The target is an N-acetyltransferase from Chloroflexota, possibly a single domain of a larger protein. The site lies mostly on its β-strands and neighboring loops, where nonpolar side chains sit beside polar ones and exposed backbone. The binder is a nanobody. Every structure and outcome here is a computed prediction, and none has been tested by experiment.

Target sequence: MDSEQIEVKNNPEKNRFEVILGDQIAMVQYMIAGKNIVFTHTEVPPEFEGKGIAGKMARVALDFAKDEGYRVQALCPFIAAYVRRHPEYQTITWGY

Starting nanobody: QVQLQESGGGLVQAGGSLRLSCAKSGRTYSNFIMGWFRQAPGKEREFVAAIFSDSGKTNYADSVKGRFTILRDKGMNTAYLQMNSLEPEDTAVYYCAALPIDESGFLVGTFWGQGTQVTVSS

Predicted starting complex, target first:
């Protein structure tokens, strides 16, 4: 399975973007505060490593923020590092 | 500058309760979020709970829903985390955070306390 076939879903009831494969889940947790989205926590099971899932989740989550007009605050280290490497998201992220 | 000081951590047996406090001082913002995060050894810091200053609305991580309650005093200078039914997996350093919101409605940063240790023994 490669990352192009993997679906990242936004679960607004749980405030997270998630990928579910079998009984395993990877996710990016967030909270929305008016004009802002705060990415608070990222979890990727070891079984998902090396498949591009974490990067795809970051891209889907940040594209959501861009498309909805949110200002991003990246409190989880993974999203913060992703934004540092991908300048296209820096214009919507606090601290740039 | 916002300054945060946590207190109330300690050692507790599984099934027990603790109440953490976070005192906010320094620069005053009319609107902000107060939150609690935690970091266990070898793990990334994770979100626990947050409360919005304007509405009093709360958010909780799934792992603590029904067991933990975030509270505030009416001036929002102190936030509390009531932790019930504690489990060994709750062992971590707990950090208070303040996320001020400016007059345009945007978050303008994050301020952290120094952390307080919570240890849950089995």
């Amino acid at each position: 399975m490669d990352s192009e076939q993997i679906e990242v879903k936004n679960n607004p009831e749980k405030n997270r973007f998630e990928v579910i494969l079998g009984d395993q889940i990877a996710m990016v947790q967030y909270m929305i505060a008016g004009k802002n989205i705060v990415f608070t926590h990222t979890e990727v099971p070891p079984e998902f490593e090396g498949k591009g899932i974490a990067g795809k989740m970051a891209r889907v989550a940040l594209d959501f923020a861009k498309d909805e007009g949110y200002r991003v605050q990246a409190l989880c280290p993974f999203i913060a590092a992703y934004v540092r490497r991908h300048p296209e998201y820096q214009t919507i992220t606090w601290g740039y | 500058q916002v300054q945060l000081q946590e207190s109330g951590g300690g050692l507790v047996q599984a099934g027990g309760s603790l109440r953490l406090s976070c005192a906010k001082s320094g620069r005053t913002y009319s609107n902000f979020i107060m939150g609690w995060f935690r970091q266990a050894p070898g793990k990334e810091r994770e979100f626990v709970a947050a409360i919005f200053s304007d509405s009093g609305k709360t958010n909780y991580a799934d792992s603590v829903k029904g067991r933990f309650t975030i509270l505030r005093d009416k001036g929002m200078n102190t936030a509390y985390l009531q932790m019930n039914s504690l489990e060994p997996e709750d062992t971590a350093v707990y950090y208070c955070a303040a996320l001020p919101i400016d007059e345009s409605g945007f978050l303008v940063g994050t301020f952290w306390g120094q952390g307080t240790q919570v240890t849950v023994s089995s």

In the starting model, binder Ile33, Phe47 and Ala50 gather around target Met31, while binder Phe37 and Thr110 meet target Leu75. The CDR3 backbone hydrogen-bonds to target Lys35, Asn36 and Trp94. Each mutant is made from, and compared with, the best design so far, called the parent.

The predicted binding outcome for L99I+G109A is a large loss. In CDR3, Leu99 rests against target Val38, whereas Ile99 only grazes target Gln73 and Leu75. Binder Ala109 gains contact with target Trp94, but framework Phe47 leaves target Met31. Branching near the backbone may suit position 99 poorly, though either mutation could be responsible.

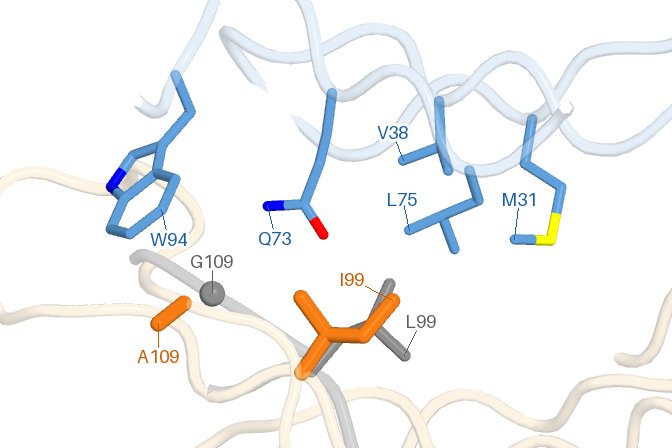
L99I+G109A near target Val38, Gln73, Leu75 and Trp94, with old side chains in gray, new ones in orange and target residues in blue. Dashes in these pictures mark polar contacts in a single prediction; a bond that most other predictions lack is treated as absent in the text.

With A50I+V108H on the binder, predicted affinity falls sharply. In the parent, CDR2 Ala50 touches target Met31 and the backbone of CDR3 Val108 bonds to target Trp94. The mutant cannot be placed reliably on the target, so crowding at position 50 is only a guess.

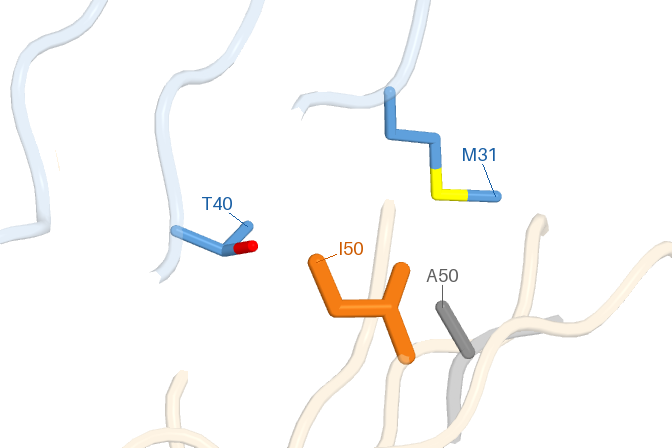
A50I beside target Met31 and Thr40.

Should F106Y+L107I be made, recognition of the target is expected to improve. Both CDR3 positions keep their partners: Tyr106 lies against target Lys35 and Arg71, and Ile107 against target Asn36 and Gln73, with its backbone bond to Asn36 intact. The contacts do not explain the gain. This mutant becomes the parent.

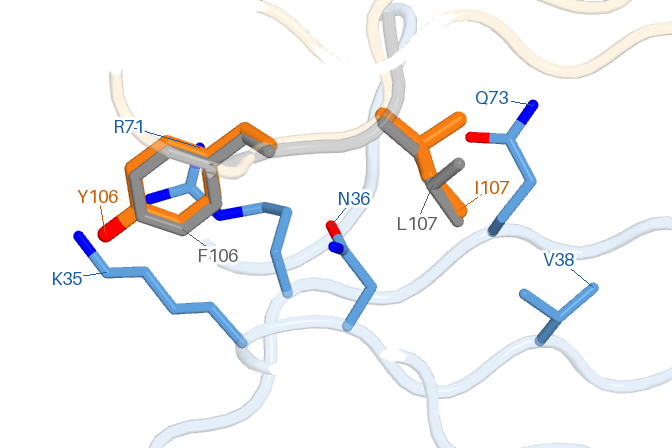
F106Y+L107I with target Lys35, Asn36, Arg71 and Gln73.

Computed affinity for L99P+G109L shows a steep decline from the parent. Binder Leu99 normally meets target Val38 and Leu75, and binder Gly109 skims target Trp94, but the mutant has no dependable bound model. Adding a proline while removing a glycine may prevent CDR3 from taking its shape.

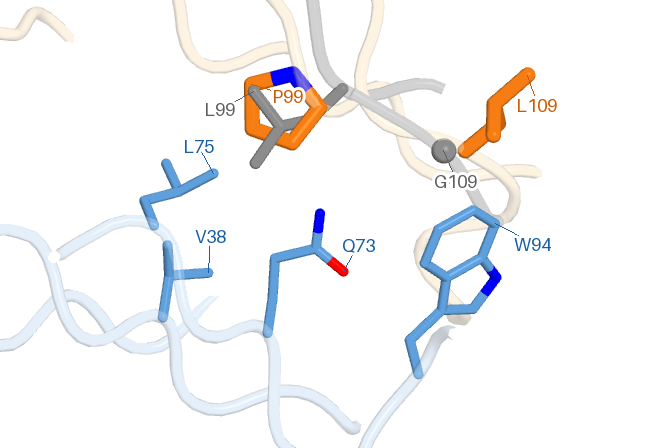
L99P+G109L with target Val38, Gln73, Leu75 and Trp94.

The predicted outcome for F52Y+Y106F is a wash. In CDR2, Tyr52 keeps the contact with target Ala33 and adds a hydrogen bond to the backbone of target Ile32. Binder Phe106 lies on target Lys35 and Arg71 as tyrosine does. Either both hydroxyls matter little or their effects cancel, and the parent stays.

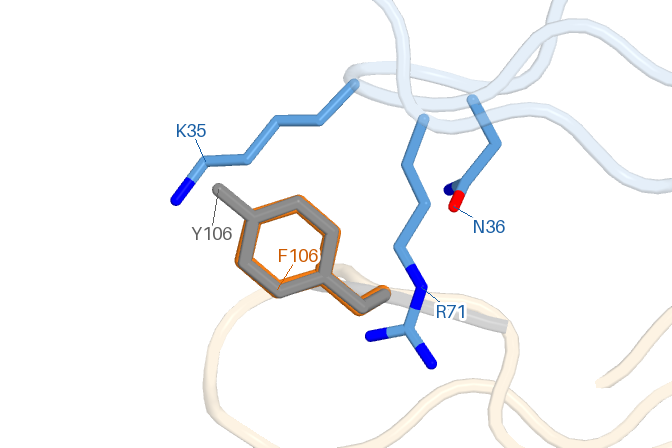
Y106F beside target Lys35, Asn36 and Arg71.

With G105W+Y106S, modelled affinity drops far below the parent's. Binder Trp105 adds contact with target Ala33 and Gly34, but Ser106 trades target Lys35 and Arg71 for Trp94. Binder Ser104 and Val108 lose their backbone bonds, although Ile107 gains one to target Trp94. The loop appears to shift, and its new contacts do not compensate.

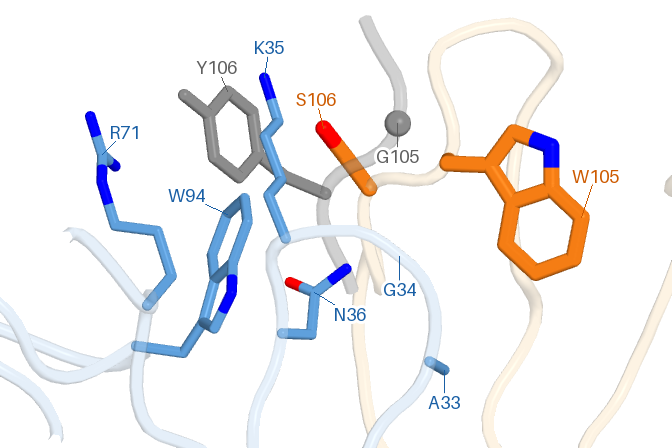
G105W+Y106S with target Ala33, Gly34, Lys35, Arg71 and Trp94.

If Y106S+V108R is made, recognition is predicted to deteriorate greatly. Binder Ser106 merely brushes target Asn36, and binder Arg108 finds no stable partner, giving up valine's backbone bond to target Trp94. The bond from binder Ser104 to target Lys35 disappears again, suggesting that a ring at 106 helps seat this stretch of CDR3.

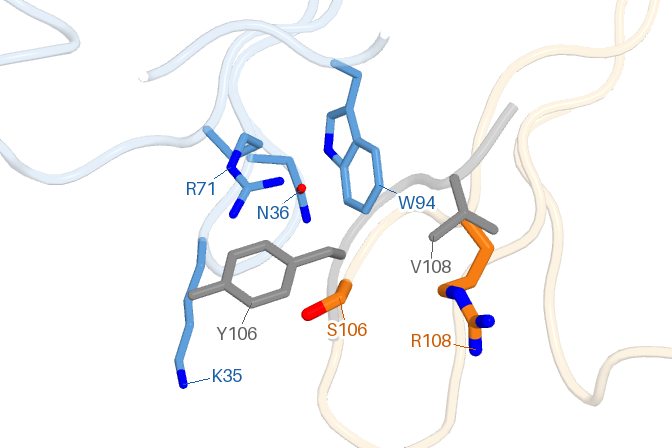
Y106S+V108R with target Lys35, Asn36, Arg71 and Trp94.

Computed affinity for I33F+T110R shows an improvement over the parent. In CDR1, the marginally engaged Ile33 gives way to a ring that spans target Met31, Val38 and Leu75, a nonpolar patch. In CDR3, Arg110 keeps threonine's contact with target Leu75, lies against Trp94 and hydrogen-bonds to Gln73, as suits a long chain with a polar tip. Both may contribute, outweighing contacts lost by binder Ala50 and Val108, and both are carried forward.

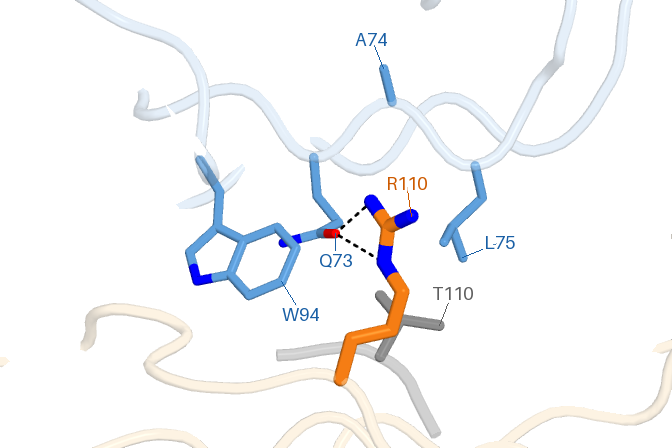
T110R beside target Gln73, Ala74, Leu75 and Trp94.

Against this new parent, the predicted outcome for F33S+K57L is a heavy loss. Binder Ser33 cannot reach the nonpolar patch that phenylalanine covers, and CDR2 Leu57 loses lysine's faint touch on target Met31. The missing ring is the likelier cause, although the two mutations are not separated.

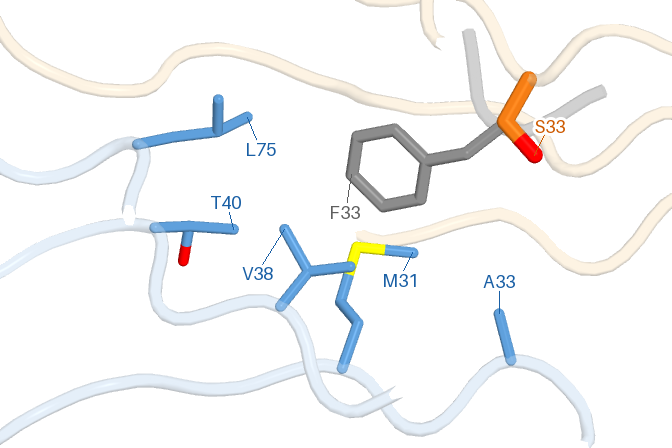
F33S with target Met31, Val38 and Leu75.

With F52L+I107F, predicted affinity roughly matches the parent's. Binder Leu52 retains target Ala33 and adds Met31, while binder Phe107 retains target Asn36 and Gln73 and adds Val38. Binder Leu99 meanwhile leaves target Leu75. Both mutated positions seem to accept other hydrophobic shapes, but the pair is not kept.

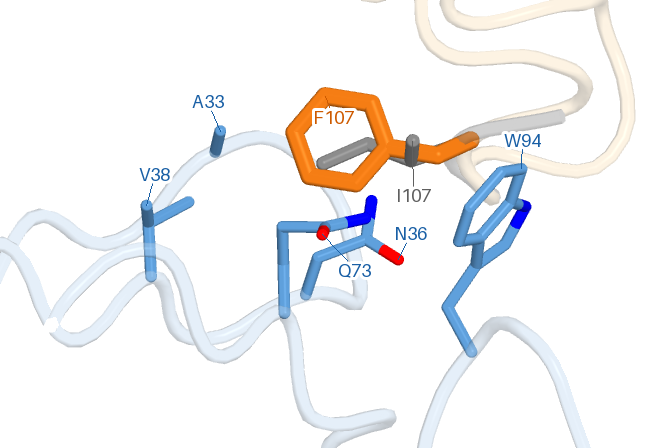
I107F beside target Asn36, Val38 and Gln73.

Should N59I+I101L be made, recognition is expected to improve. In CDR2, Asn59 contacts target Gln29 and Met31, whereas Ile59 settles against Met31 and Thr40, plausibly a better match for methionine and the threonine methyl group. In CDR3, Leu101 touches target Ala33 more lightly than Ile101 does. That points toward position 59 without proving it. This mutant becomes the parent.

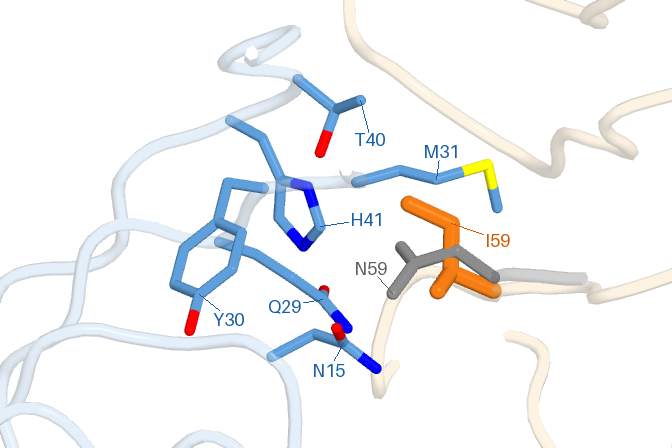
N59I with target Gln29, Met31 and Thr40.

Computed affinity for L99M+S104P shows a large decline. Binder Met99 keeps leucine's contact with target Leu75 but loses Gln73. Binder Pro104 loses serine's backbone bond to target Lys35, perhaps because proline restricts the backbone and has no amide hydrogen. Farther away, binder Phe47 and Ile59 part from target His41 and Thr40, respectively.

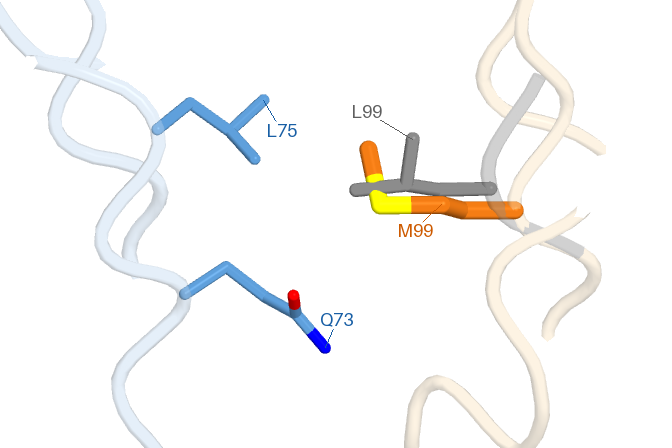
L99M beside target Gln73 and Leu75.

The predicted outcome for A50I+L101F is a severe loss. Both larger residues firm up light contacts, binder Ile50 with target Met31 and binder Phe101 with target Ala33. However, binder Phe33 lifts off target Val38 and Leu75, and binder Phe47 off target His41. The added bulk may prop the surfaces apart.

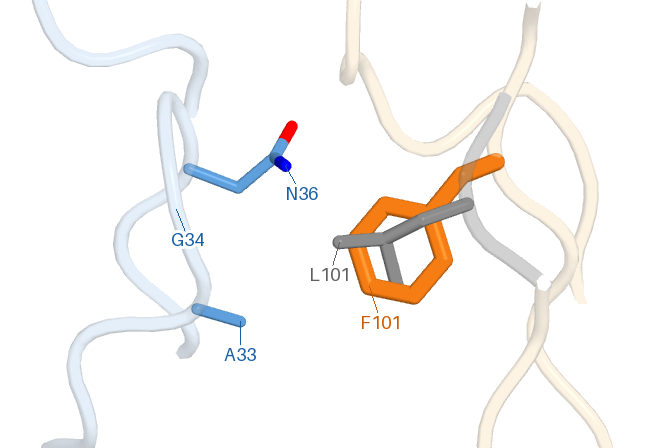
L101F with target Ala33, Gly34 and Asn36.

With L99M+G109A, modelled affinity is much lower than the parent's. Binder Met99 again loses target Gln73, and Ala109, like glycine, only skims target Trp94. Binder Phe33, Phe47 and Ile59 lose target Leu75, His41 and Thr40, respectively. Modest changes near the ends of CDR3 seem to disturb the wider interface.

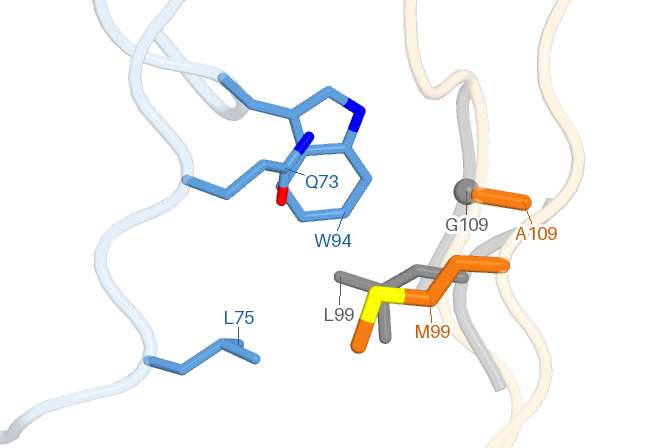
L99M+G109A with target Gln73, Leu75 and Trp94.

If V108L+R110S is made, recognition is expected to worsen greatly. Binder Leu108 gains a backbone bond to target Trp94, but Ser110 gives up arginine's hold on target Gln73 and Trp94 and scarcely reaches Leu75. Serine is probably too short to span these residues.

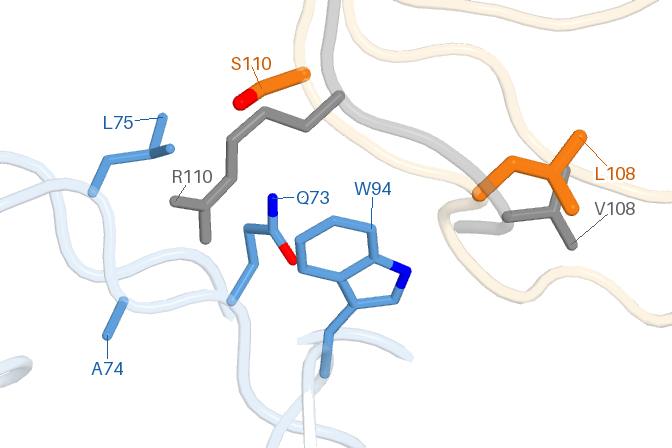
V108L+R110S beside target Gln73, Leu75 and Trp94.

Computed affinity for Y106F+R110T shows a sharp decline. Binder Phe106 preserves the contacts with target Lys35 and Arg71, whereas Thr110 only grazes the target residues that arginine engages. Since Y106F is tolerated alongside F52Y, losing Arg110 is the more likely cause.

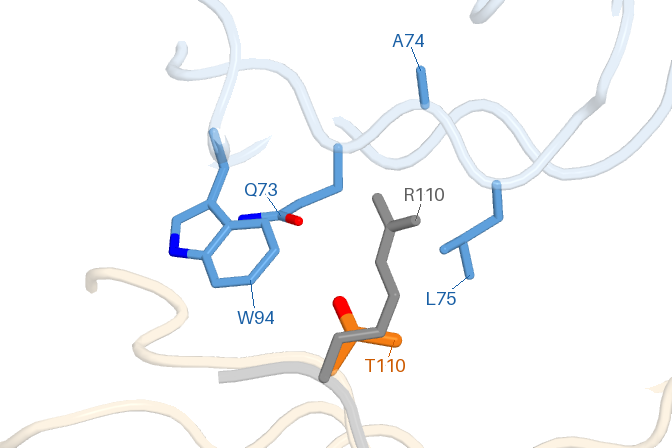
R110T with target Gln73, Leu75 and Trp94.

The predicted outcome for A50W+F52H is a large loss. Binder Trp50 presses on target Met31, which alanine only brushes, while His52 loses phenylalanine's contact with target Ala33. Binder Phe33 leaves target Val38 and Leu75, as it does in A50I+L101F. The repetition suggests that bulk at position 50 displaces that ring.

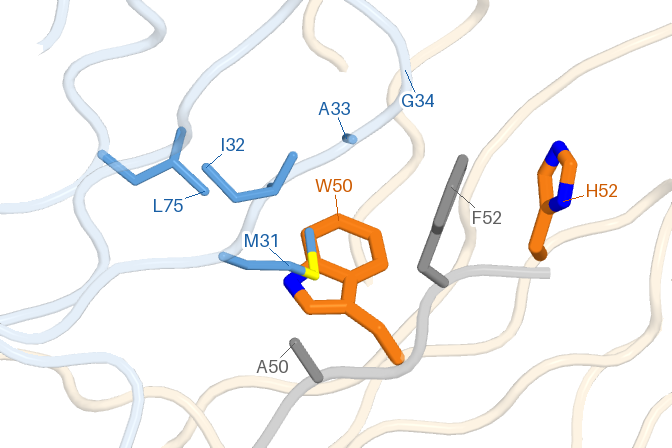
A50W+F52H with target Met31, Ala33 and Leu75.

With F33N+Y106L, predicted affinity falls far below the parent's. The binder loses one ring from target Met31, Val38 and Leu75 and another from target Lys35 and Arg71. The mutant's placement is too uncertain for new contacts to be read, but the result fits the other mutants lacking either ring.

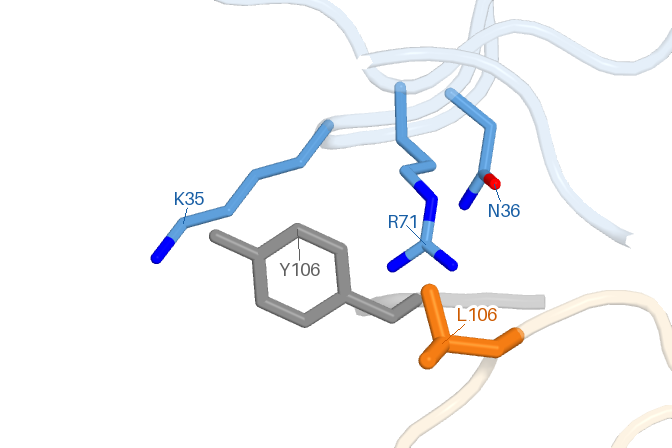
Y106L beside target Lys35, Asn36 and Arg71.

The best design overall carries I33F+N59I+I101L+F106Y+L107I+T110R. It is predicted to bind far better than the starting nanobody, and its interface is modelled with confidence.

Final sequence: QVQLQESGGGLVQAGGSLRLSCAKSGRTYSNFFMGWFRQAPGKEREFVAAIFSDSGKTIYADSVKGRFTILRDKGMNTAYLQMNSLEPEDTAVYYCAALPLDESGYIVGRFWGQGTQVTVSS

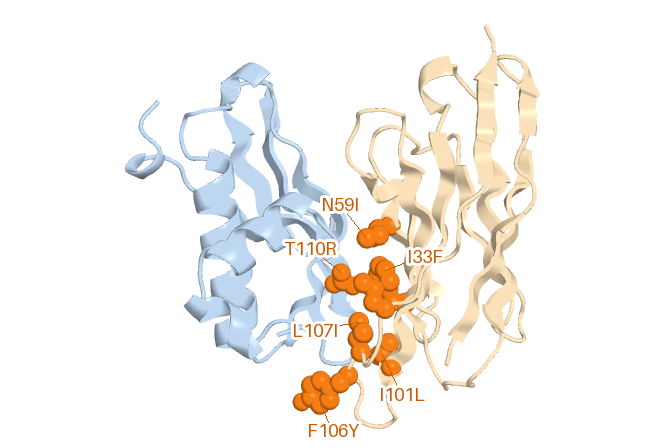
The final complex, with the target in pale blue, the binder in pale orange and side chains that differ from the start as orange spheres.

The predictions favor a binder that covers the target's nonpolar patch of Met31, Val38 and Leu75. On the binder, that means an aromatic ring at 33, supported by Phe37, and a hydrophobic residue such as Ile59 between target Met31 and Thr40, with framework Phe47 against target Thr40 and His41. In CDR3 they favor Leu99, an aromatic ring at 106 against target Lys35 and Arg71, and a long, polar-tipped Arg110 reaching target Gln73, Leu75 and Trp94. The backbone of binder residues 104, 105 and 107 should stay free to bond with target Lys35 and Asn36. Binder positions 52 and 107 appear to allow some hydrophobic variety.

The predictions disfavor bulk at binder position 50, small polar residues at 33, 106 or 110, prolines at 99 or 104, and replacement of Leu99 or Gly109. Each of these cautions is inferred from paired mutations. A new local contact seems worth little when it pulls binder Phe33 off the nonpolar patch or unseats CDR3.